# Design review: a minibinder against a RadC-like JAB domain protein

The target is a RadC-like JAB domain-containing protein from Cyclobacteriaceae, possibly a single domain of the full protein.

Target sequence: MGYLFQLADSVVVHNHPMNTSFSFEDIQMAVFHNISKLVVTTPDFIFEVQRPGLTWGFSFEDDQILNLFNVCQSHARTELEKLKAQNQITYTELELKFFHYIWVLFFNSFDINYVQKTHS

Starting minibinder, 93 residues: MSEDKVKYFRIDEENEKATEVTYDEMIDIIAKANKVSKEKVIEHYKIFFKEVEKVMKEEGIKDIVIPFVPGSPSSFFAIPDKEKVKDKLIKKQ

Predicted complex (target, then binder):
């Protein structure tokens, strides 16, 4: 995709057939290509994340950034498994919410505006 | 999105090639690849195109490029016209 179109500073919108947030690959692509805003629409939600300035300010080629992602992933799983064990969510809900919980933690570490909205 | 300022491109990832198609051609290609009716394709992506229109308004973007990969459930992307994006960035510096 990036070979065919100059994605830098663009706004990229795509859809997911299930109520899941951005994959790791979605965010990796946005950072690598310096996309200005990434949006995914799902049946019930809209997820958005916006580049904070002229760049994202980090690279996934940096081991420290990959380590932060892995920490956020571990924390998200622990919290969701706790909710499942308390019968507050199902296994299906855990799977659907997993990346949303990761990105809340990850982007908060950078003061990057990541939001989940309902359709209006 | 049948407006003249929206361009649709069929992506051939294997050959790294994009072919411009019409809106009706895109809907037909997606319907055939997923073995569903054109009406089902249009309804399924209704929310996506609503969000594209919202982004066009919010970002002041009047031209959109929508690349798609047949048979992929998440192949719709809206990319603004990069000439207009460059102009906005220059003015903000």
């Amino acid at each position: 995709m990036g070979y065919l179109f100059q994605l830098a500073d663009s706004v990229v919108v795509h859809n997911h057939p299930m109520n899941t947030s951005f994959s790791f690959e979605d965010i990796q692509m946005a950072v690598f290509h310096n996309i200005s805003k990434l949006v995914v629409t799902t049946p019930d939600f809209i997820f958005e994340v916006q580049r904070p300035g002229l760049t994202w300010g980090f690279s996934f080629e940096d081991d420290q950034i990959l380590n932060l992602f892995n920490v956020c992933q571990s924390h998200a799983r622990t919290e969701l498994e706790k909710l499942k064990a308390q019968n507050q969510i199902t296994y299906t809900e855990l799977e659907l919410k997993f990346f949303h919980y990761i990105w809340v933690l990850f982007f908060n570490s950078f003061d990057i505006n990541y939001v989940q909205k309902t359709h209006s | 999105m049948s407006e003249d300022k929206v361009k649709y491109f069929r992506i051939d990832e294997e050959n790294e090639k994009a072919t411009e198609v019409t809106y009706d051609e895109m809907i037909d290609i997606i319907a055939k690849a997923n073995k569903v009716s054109k009406e089902k394709v249009i309804e399924h992506y209704k929310i996506f195109f609503k969000e594209v229109e919202k982004v066009m308004k919010e970002e002041g973007i009047k031209d959109i490029v929508i690349p798609f990969v047949p048979g992929s459930p998440s192949s719709f992307f809206a990319i603004p016209d990069k000439e207009k994006v460059k102009d906005k960035l220059i003015k903000k510096q």

The site comprises the target's N-terminal loop (Met1 to Asp9), the strand that follows (Ser10 to Asn15), and His16 and Pro17 beyond it. Target Lys37, Val39, Thr41 to Pro43, Ile46 and the C-terminal His119 and Ser120 complete the surface.

All structures and binding outcomes here are computational predictions, not measurements. Each candidate is made from the incumbent, the best design so far, and its mutations carry forward only if it improves on that design.

## Lys50Arg + Ala78Gln

Lys50Arg + Ala78Gln leaves the binder's predicted hold on the target looser than the starting design's. Binder Lys50, in helix 2, hydrogen-bonds to the backbone of target Ser120, while Ala78, in strand 4, pairs backbones with target Val13. Glutamine may crowd that pairing, but the candidate cannot be placed reliably, and either mutation could be responsible.

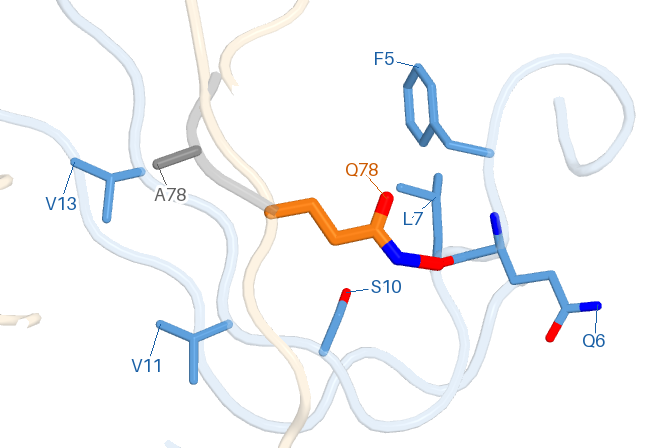
Ala78Gln near target Phe5, Leu7, Val11 and Val13, with the old side chain gray, the new one orange and target residues blue. Throughout, dashed lines are the polar contacts of just the one model drawn; the text goes by what most predictions agree on, which may be fewer bonds.

## Tyr45His + Ala78Glu

Tyr45His + Ala78Glu likely makes a poorer binder than the incumbent, as modelled. Histidine shrinks the helix 2 ring that rests against target Asn15, and glutamate puts a charge beside hydrophobic target Val13. Both are plausible costs, though the new contacts are uncertain.

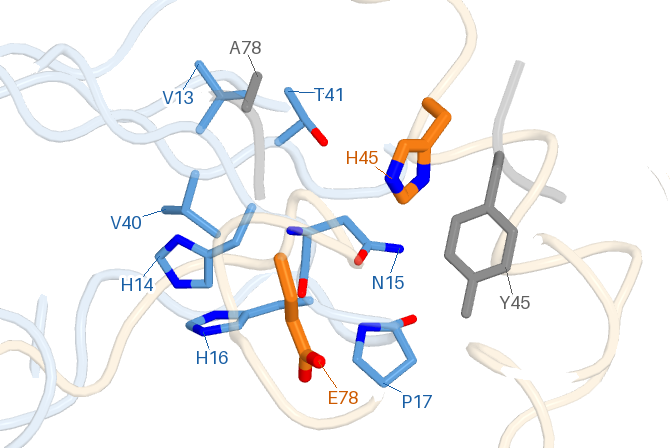
Ala78Glu + Tyr45His, laid onto the earlier design's pose, near target Val13, His14 and Asn15.

## Phe76Tyr + Pro80Ile

What Phe76Tyr + Pro80Ile produces is tighter predicted binding. Binder loop residue Phe76 only grazes target Val13 to Asn15, whereas tyrosine settles against target Met1. In strand 4, Pro80 lies against target Ser10 and Val11; isoleucine instead meets target Phe5 and Leu7, and neighbouring binder Ile79 gains contact with target Val13.

Isoleucine generally suits a strand better than proline and offers these nonpolar partners more surface, although the two mutations' effects cannot be separated. This candidate becomes the incumbent.

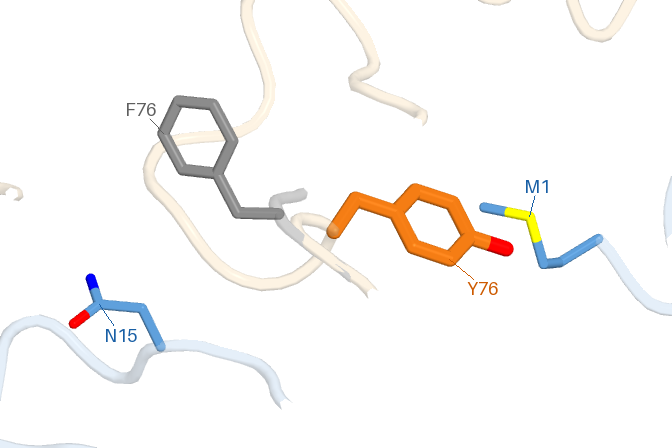
Phe76Tyr with target Met1 and Asn15.

## Glu13Met + Ile79Phe

With Glu13Met + Ile79Phe, the binder ends up binding worse in the prediction. Its loop residue Glu13 merely brushes target Tyr3, while Ile79 sits against target Val13. An aromatic ring may fit poorly between the strands, but no dependable arrangement emerges to confirm this.

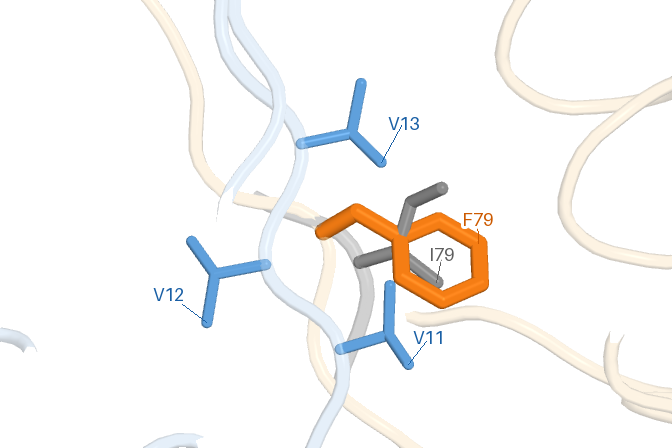
Ile79Phe beside target Val11, Val12 and Val13.

## Val65Leu + Lys84Gln

Val65Leu + Lys84Gln leaves the computed hold looser than the incumbent's. Leucine preserves valine's contact from strand 3 to target Phe5. Binder Lys84, in a loop, hydrogen-bonds to the backbones of target Gln6 and Asp9 and leans on Ser10; glutamine only skims target Ala8 and Asp9. Binder Tyr76 also leaves target Met1. These losses apparently outweigh a new contact between binder Val52 and target Val13.

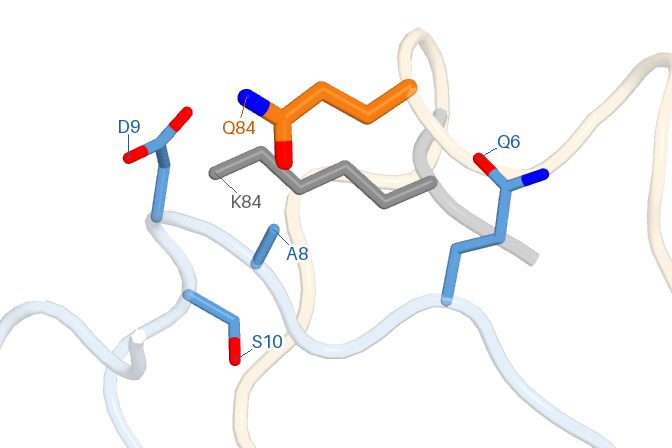
Lys84Gln with target Gln6, Ala8, Asp9 and Ser10.

## Tyr45Val + Phe48Arg

Tyr45Val + Phe48Arg is predicted to make a far poorer binder. Helix 2 loses the rings that meet target Asn15 (from Tyr45) and target Val13 and His14 (from Phe48). The resulting placement is unreliable, but burying arginine's charge against a valine is a likely penalty.

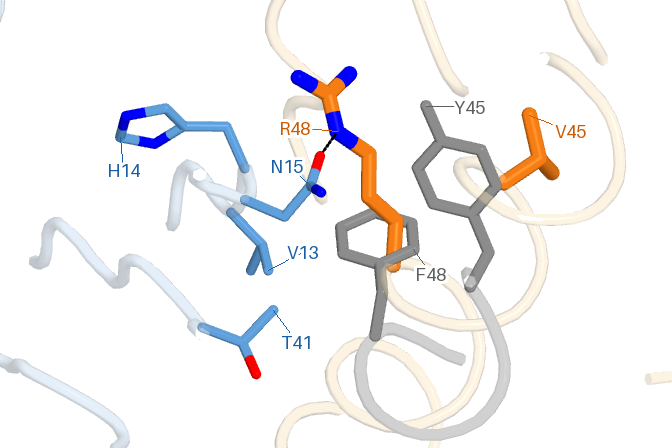
Phe48Arg + Tyr45Val near target Val13, His14, Asn15 and Thr41.

## Glu59Phe + Lys84Thr

Glu59Phe + Lys84Thr produces much weaker predicted binding. Binder Glu59, in helix 2, touches target Val11 and forms a salt bridge with target Lys37, which phenylalanine cannot do. Threonine may also disturb the loop's hydrogen bonds to target Gln6 and Asp9. The new interface is too uncertain to apportion blame.

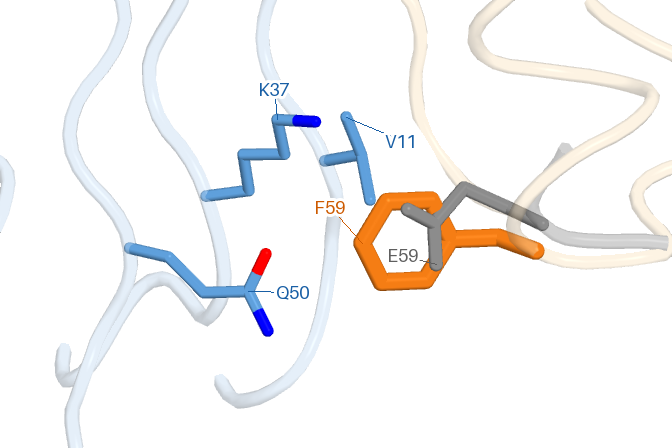
Glu59Phe with target Val11, Lys37 and Gln50.

## Glu51Gln + Glu58Met

As for Glu51Gln + Glu58Met, the modelled binder ends up binding worse. Glutamine removes a like-charge pairing with target Glu48 and keeps contact with target Thr41, but loses Ile46. Binder position 58 stays peripheral, moving from target Lys37 toward Glu48 and Lys117.

The pose shifts: strand 4 gains contacts with target Phe5, Leu7 and His14, while binder Ile47 and Val55 lose target His119 and Val11. Poorer seating of helix 2 may cost more than the charge relief returns.

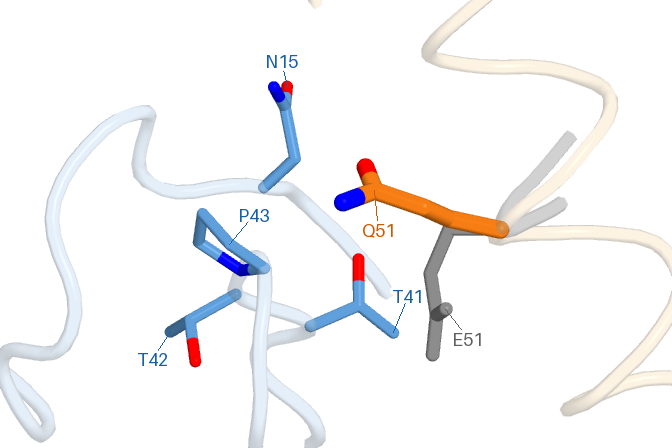
Glu51Gln, with the old binder laid onto the new pose, near target Asn15, Thr41, Thr42 and Pro43.

## Val55Tyr + Pro67Asp

Val55Tyr + Pro67Asp leaves the predicted hold far looser. Binder Val55 fits against target Val11, and Pro67, in strand 3, against target Met1 and Phe5. Tyrosine may be too bulky for the first spot and aspartate too polar for the second, though no trustworthy complex shows either.

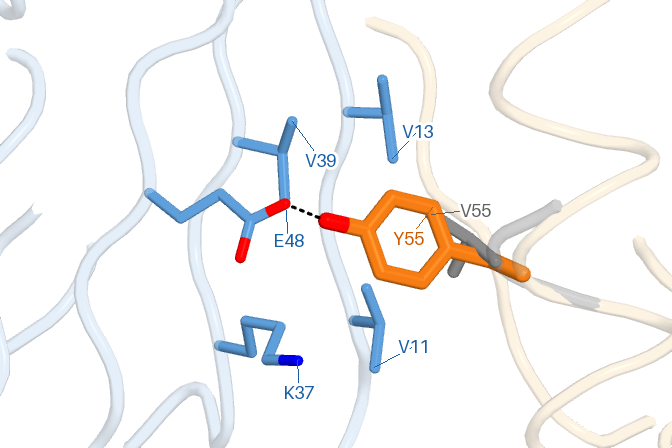
Val55Tyr among target Val11, Val13, Lys37 and Val39.

## Ile47Val + Glu59Gln

Ile47Val + Glu59Gln is likely on par with the incumbent in predicted binding. Valine, in helix 2, retains target His119 and adds Thr41. Glutamine stays against target Val11 but gives up the Lys37 salt bridge, and binder Tyr76 loses target Met1. The bridge therefore looks dispensable, unless valine compensates. Neither mutation is kept.

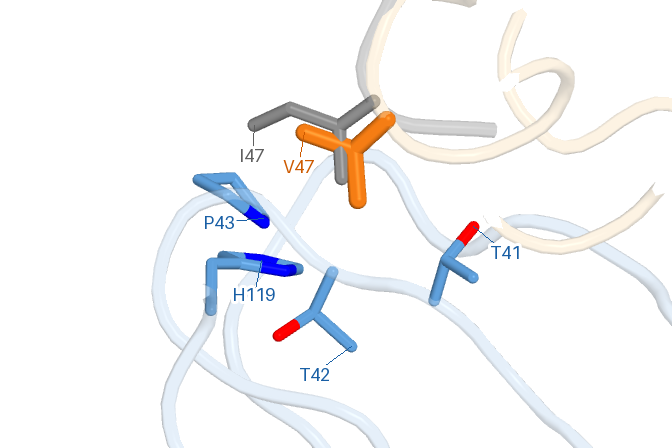
Ile47Val with target Thr41, Thr42, Pro43 and His119.

## Val55Phe + Lys86Val

What Val55Phe + Lys86Val produces is far weaker computed binding. Again a ring replaces the compact valine facing target Val11, suggesting limited room. However, shortening binder loop residue Lys86 could also cost its contact with target Phe5, and the candidate's position is unresolved.

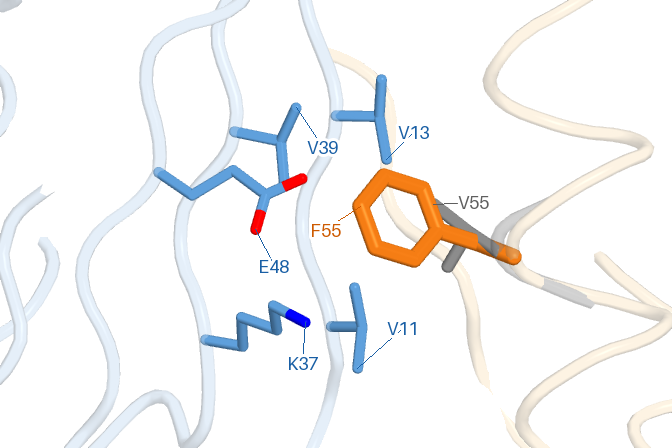
Val55Phe among target Val11, Val13, Lys37 and Val39.

## Glu51Trp + Lys84Tyr

With Glu51Trp + Lys84Tyr, the binder is expected to end up binding much worse. Tryptophan may overfill the space by target Thr41 and Ile46, while tyrosine may unsettle the loop along target Gln6, Asp9 and Ser10. Both readings rest on the incumbent's contacts alone.

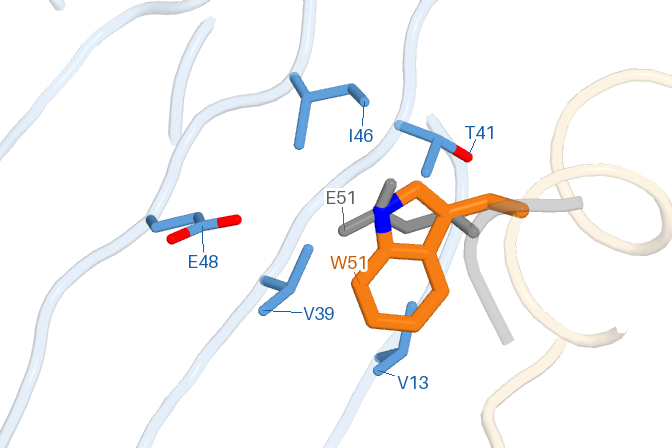
Glu51Trp near target Val39, Thr41, Ile46 and Glu48.

## Ile11Ala + Phe48Lys

Ile11Ala + Phe48Lys leaves the modelled hold much looser. Alanine trims the strand 1 side chain that covers target Leu4 and Phe5, and lysine brings charge to target Val13 and His14. Two hydrophobic contacts probably suffer at once, although no clear binding mode emerges.

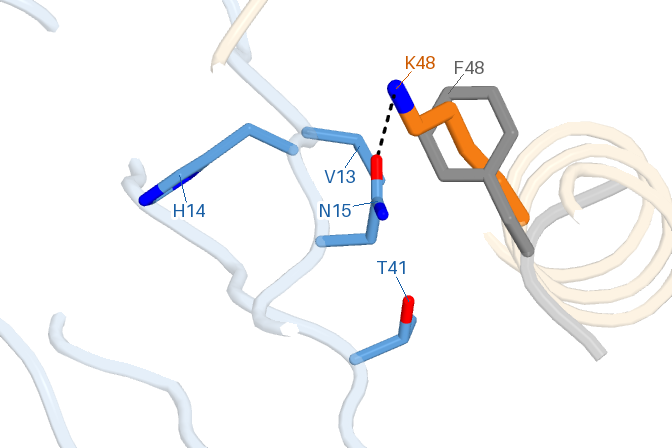
Phe48Lys with target Val13, His14, Asn15 and Thr41.

## Ala78Lys + Ile80Pro

Ala78Lys + Ile80Pro is predicted to make a poorer binder than the incumbent. Lysine puts a long, charged side chain where strand 4 pairs with target Val13, and the return to proline removes the isoleucine that meets target Phe5 and Leu7. Either could loosen the strand, but where this candidate sits remains unclear.

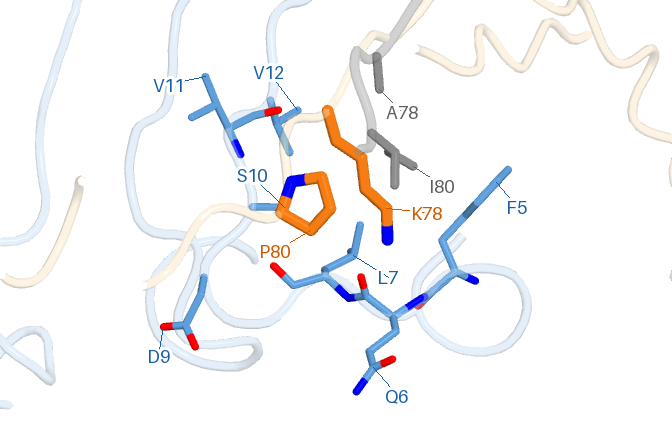
Ala78Lys + Ile80Pro, laid onto the earlier design's pose, near target Phe5, Leu7, Val11 and Val12.

## Glu13Gln + Phe48Lys

Glu13Gln + Phe48Lys produces far weaker predicted binding. The new contacts are again uncertain, but Glu13Gln is a mild change at the fringe of target Tyr3. Suspicion therefore falls on losing the binder's Phe48 ring, consistent with the earlier arginine and lysine at that position.

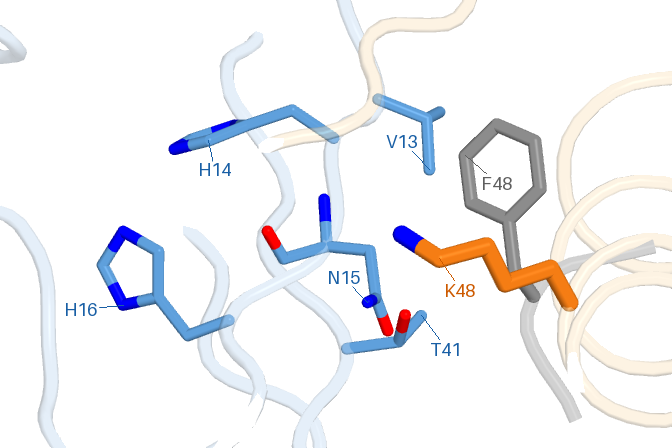
Phe48Lys, laid onto the earlier design's pose, near target Val13, His14, Asn15 and Thr41.

## Lys17Glu + Glu58Arg

As for Lys17Glu + Glu58Arg, the modelled binder ends up binding about as well as before. Binder position 17, in strand 2, only grazes target Leu4 either way. Arginine forms a salt bridge with target Glu48 but lies near the like charges of target Lys37 and Lys117. The pose shifts, and binder Glu51 takes over from Ile47 at target His119, adding a hydrogen bond. Gains and costs seem to cancel, and neither mutation is kept.

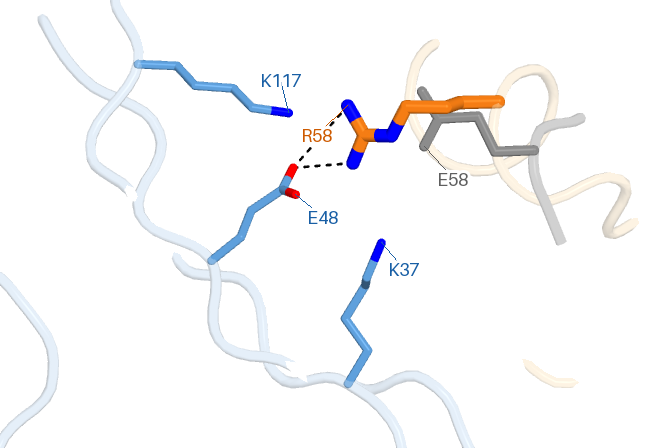
Glu58Arg with target Lys37, Glu48 and Lys117.

## Glu13Tyr + Lys84Glu

Glu13Tyr + Lys84Glu leaves the predicted hold looser. Tyrosine rests on target Met1 and hydrogen-bonds to its backbone, but glutamate keeps none of the lysine's contacts, perhaps because target Asp9 repels it. Binder Ile80 also loses target Phe5 and Leu7, and binder Pro67 loses target Met1. The gain at the edge apparently cannot cover these losses.

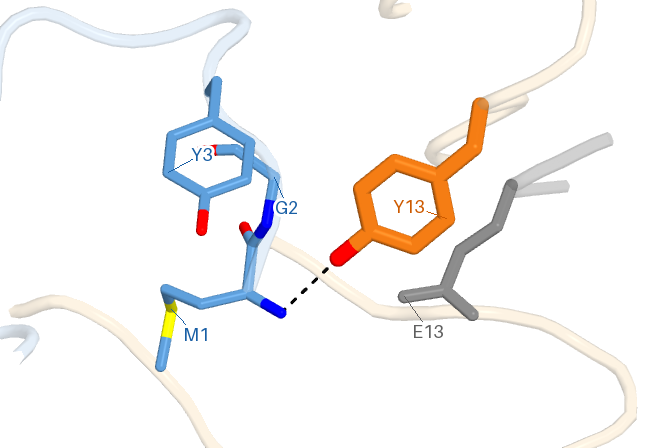
Glu13Tyr with target Met1, Gly2 and Tyr3.

## Pro67Val + Ile80Phe

Pro67Val + Ile80Phe is predicted to make a far better binder than the incumbent. Valine keeps target Phe5 while giving up Met1. Phenylalanine retains target Phe5 and Leu7 and also reaches Val12. Elsewhere, binder Ile11 trades target Phe5 for Met1, binder Ala18 and Val52 gain target Leu4 and Val13, and two like-charge pairings along helix 2 disappear.

The larger ring plausibly fills a hydrophobic pocket while valine regularises strand 3, though neither mutation is tested alone. Both carry forward.

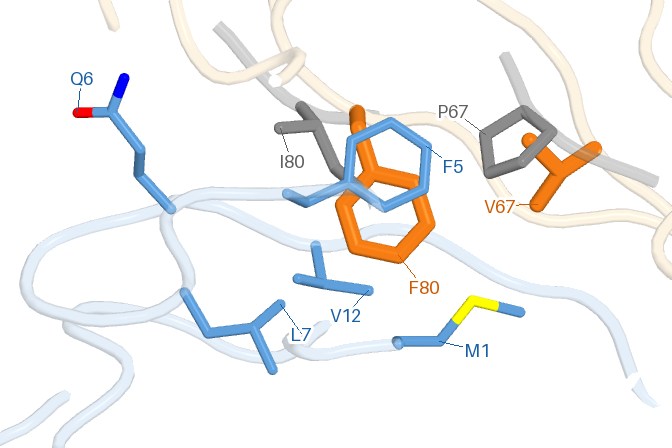
Ile80Phe + Pro67Val with target Met1, Phe5, Leu7 and Val12.

## Pro67Val + Phe76Tyr + Pro80Phe together

The best design overall carries these three changes from the start. It is predicted to bind far better than the starting design, through a confidently modelled interface.

Final sequence: MSEDKVKYFRIDEENEKATEVTYDEMIDIIAKANKVSKEKVIEHYKIFFKEVEKVMKEEGIKDIVIVFVPGSPSSYFAIFDKEKVKDKLIKKQ

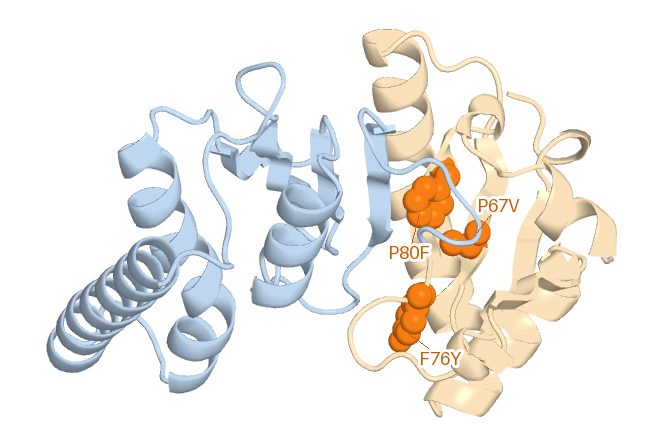
The whole final complex, target pale blue and binder pale orange, with the side chains that differ from the start as orange spheres.

## What this target wants from a binder

The predictions favor hydrophobic cover for the target's N-terminal loop and the strand after it. Binder Phe80 spans target Phe5, Leu7 and Val12, supported by aliphatic side chains at binder positions 11, 65 and 67. Binder Phe77 and Ile79 pair backbones with target Asn15 and Val13, and binder Lys84 and Lys86 do so with target Gln6 and Leu4. On helix 2, the favored pattern is an aromatic ring at 48 and compact valines at 52 and 55, all against target Val13. Charges at binder positions 58 and 59 appear more negotiable.

Because the mutations come in pairs, the cautions are inferences. The predictions argue against positive charge at binder position 48, aspartate at 67, aromatic bulk at 51, 55, 59 or 79, long polar side chains at 78, proline at 80, and replacing the lysine at 84.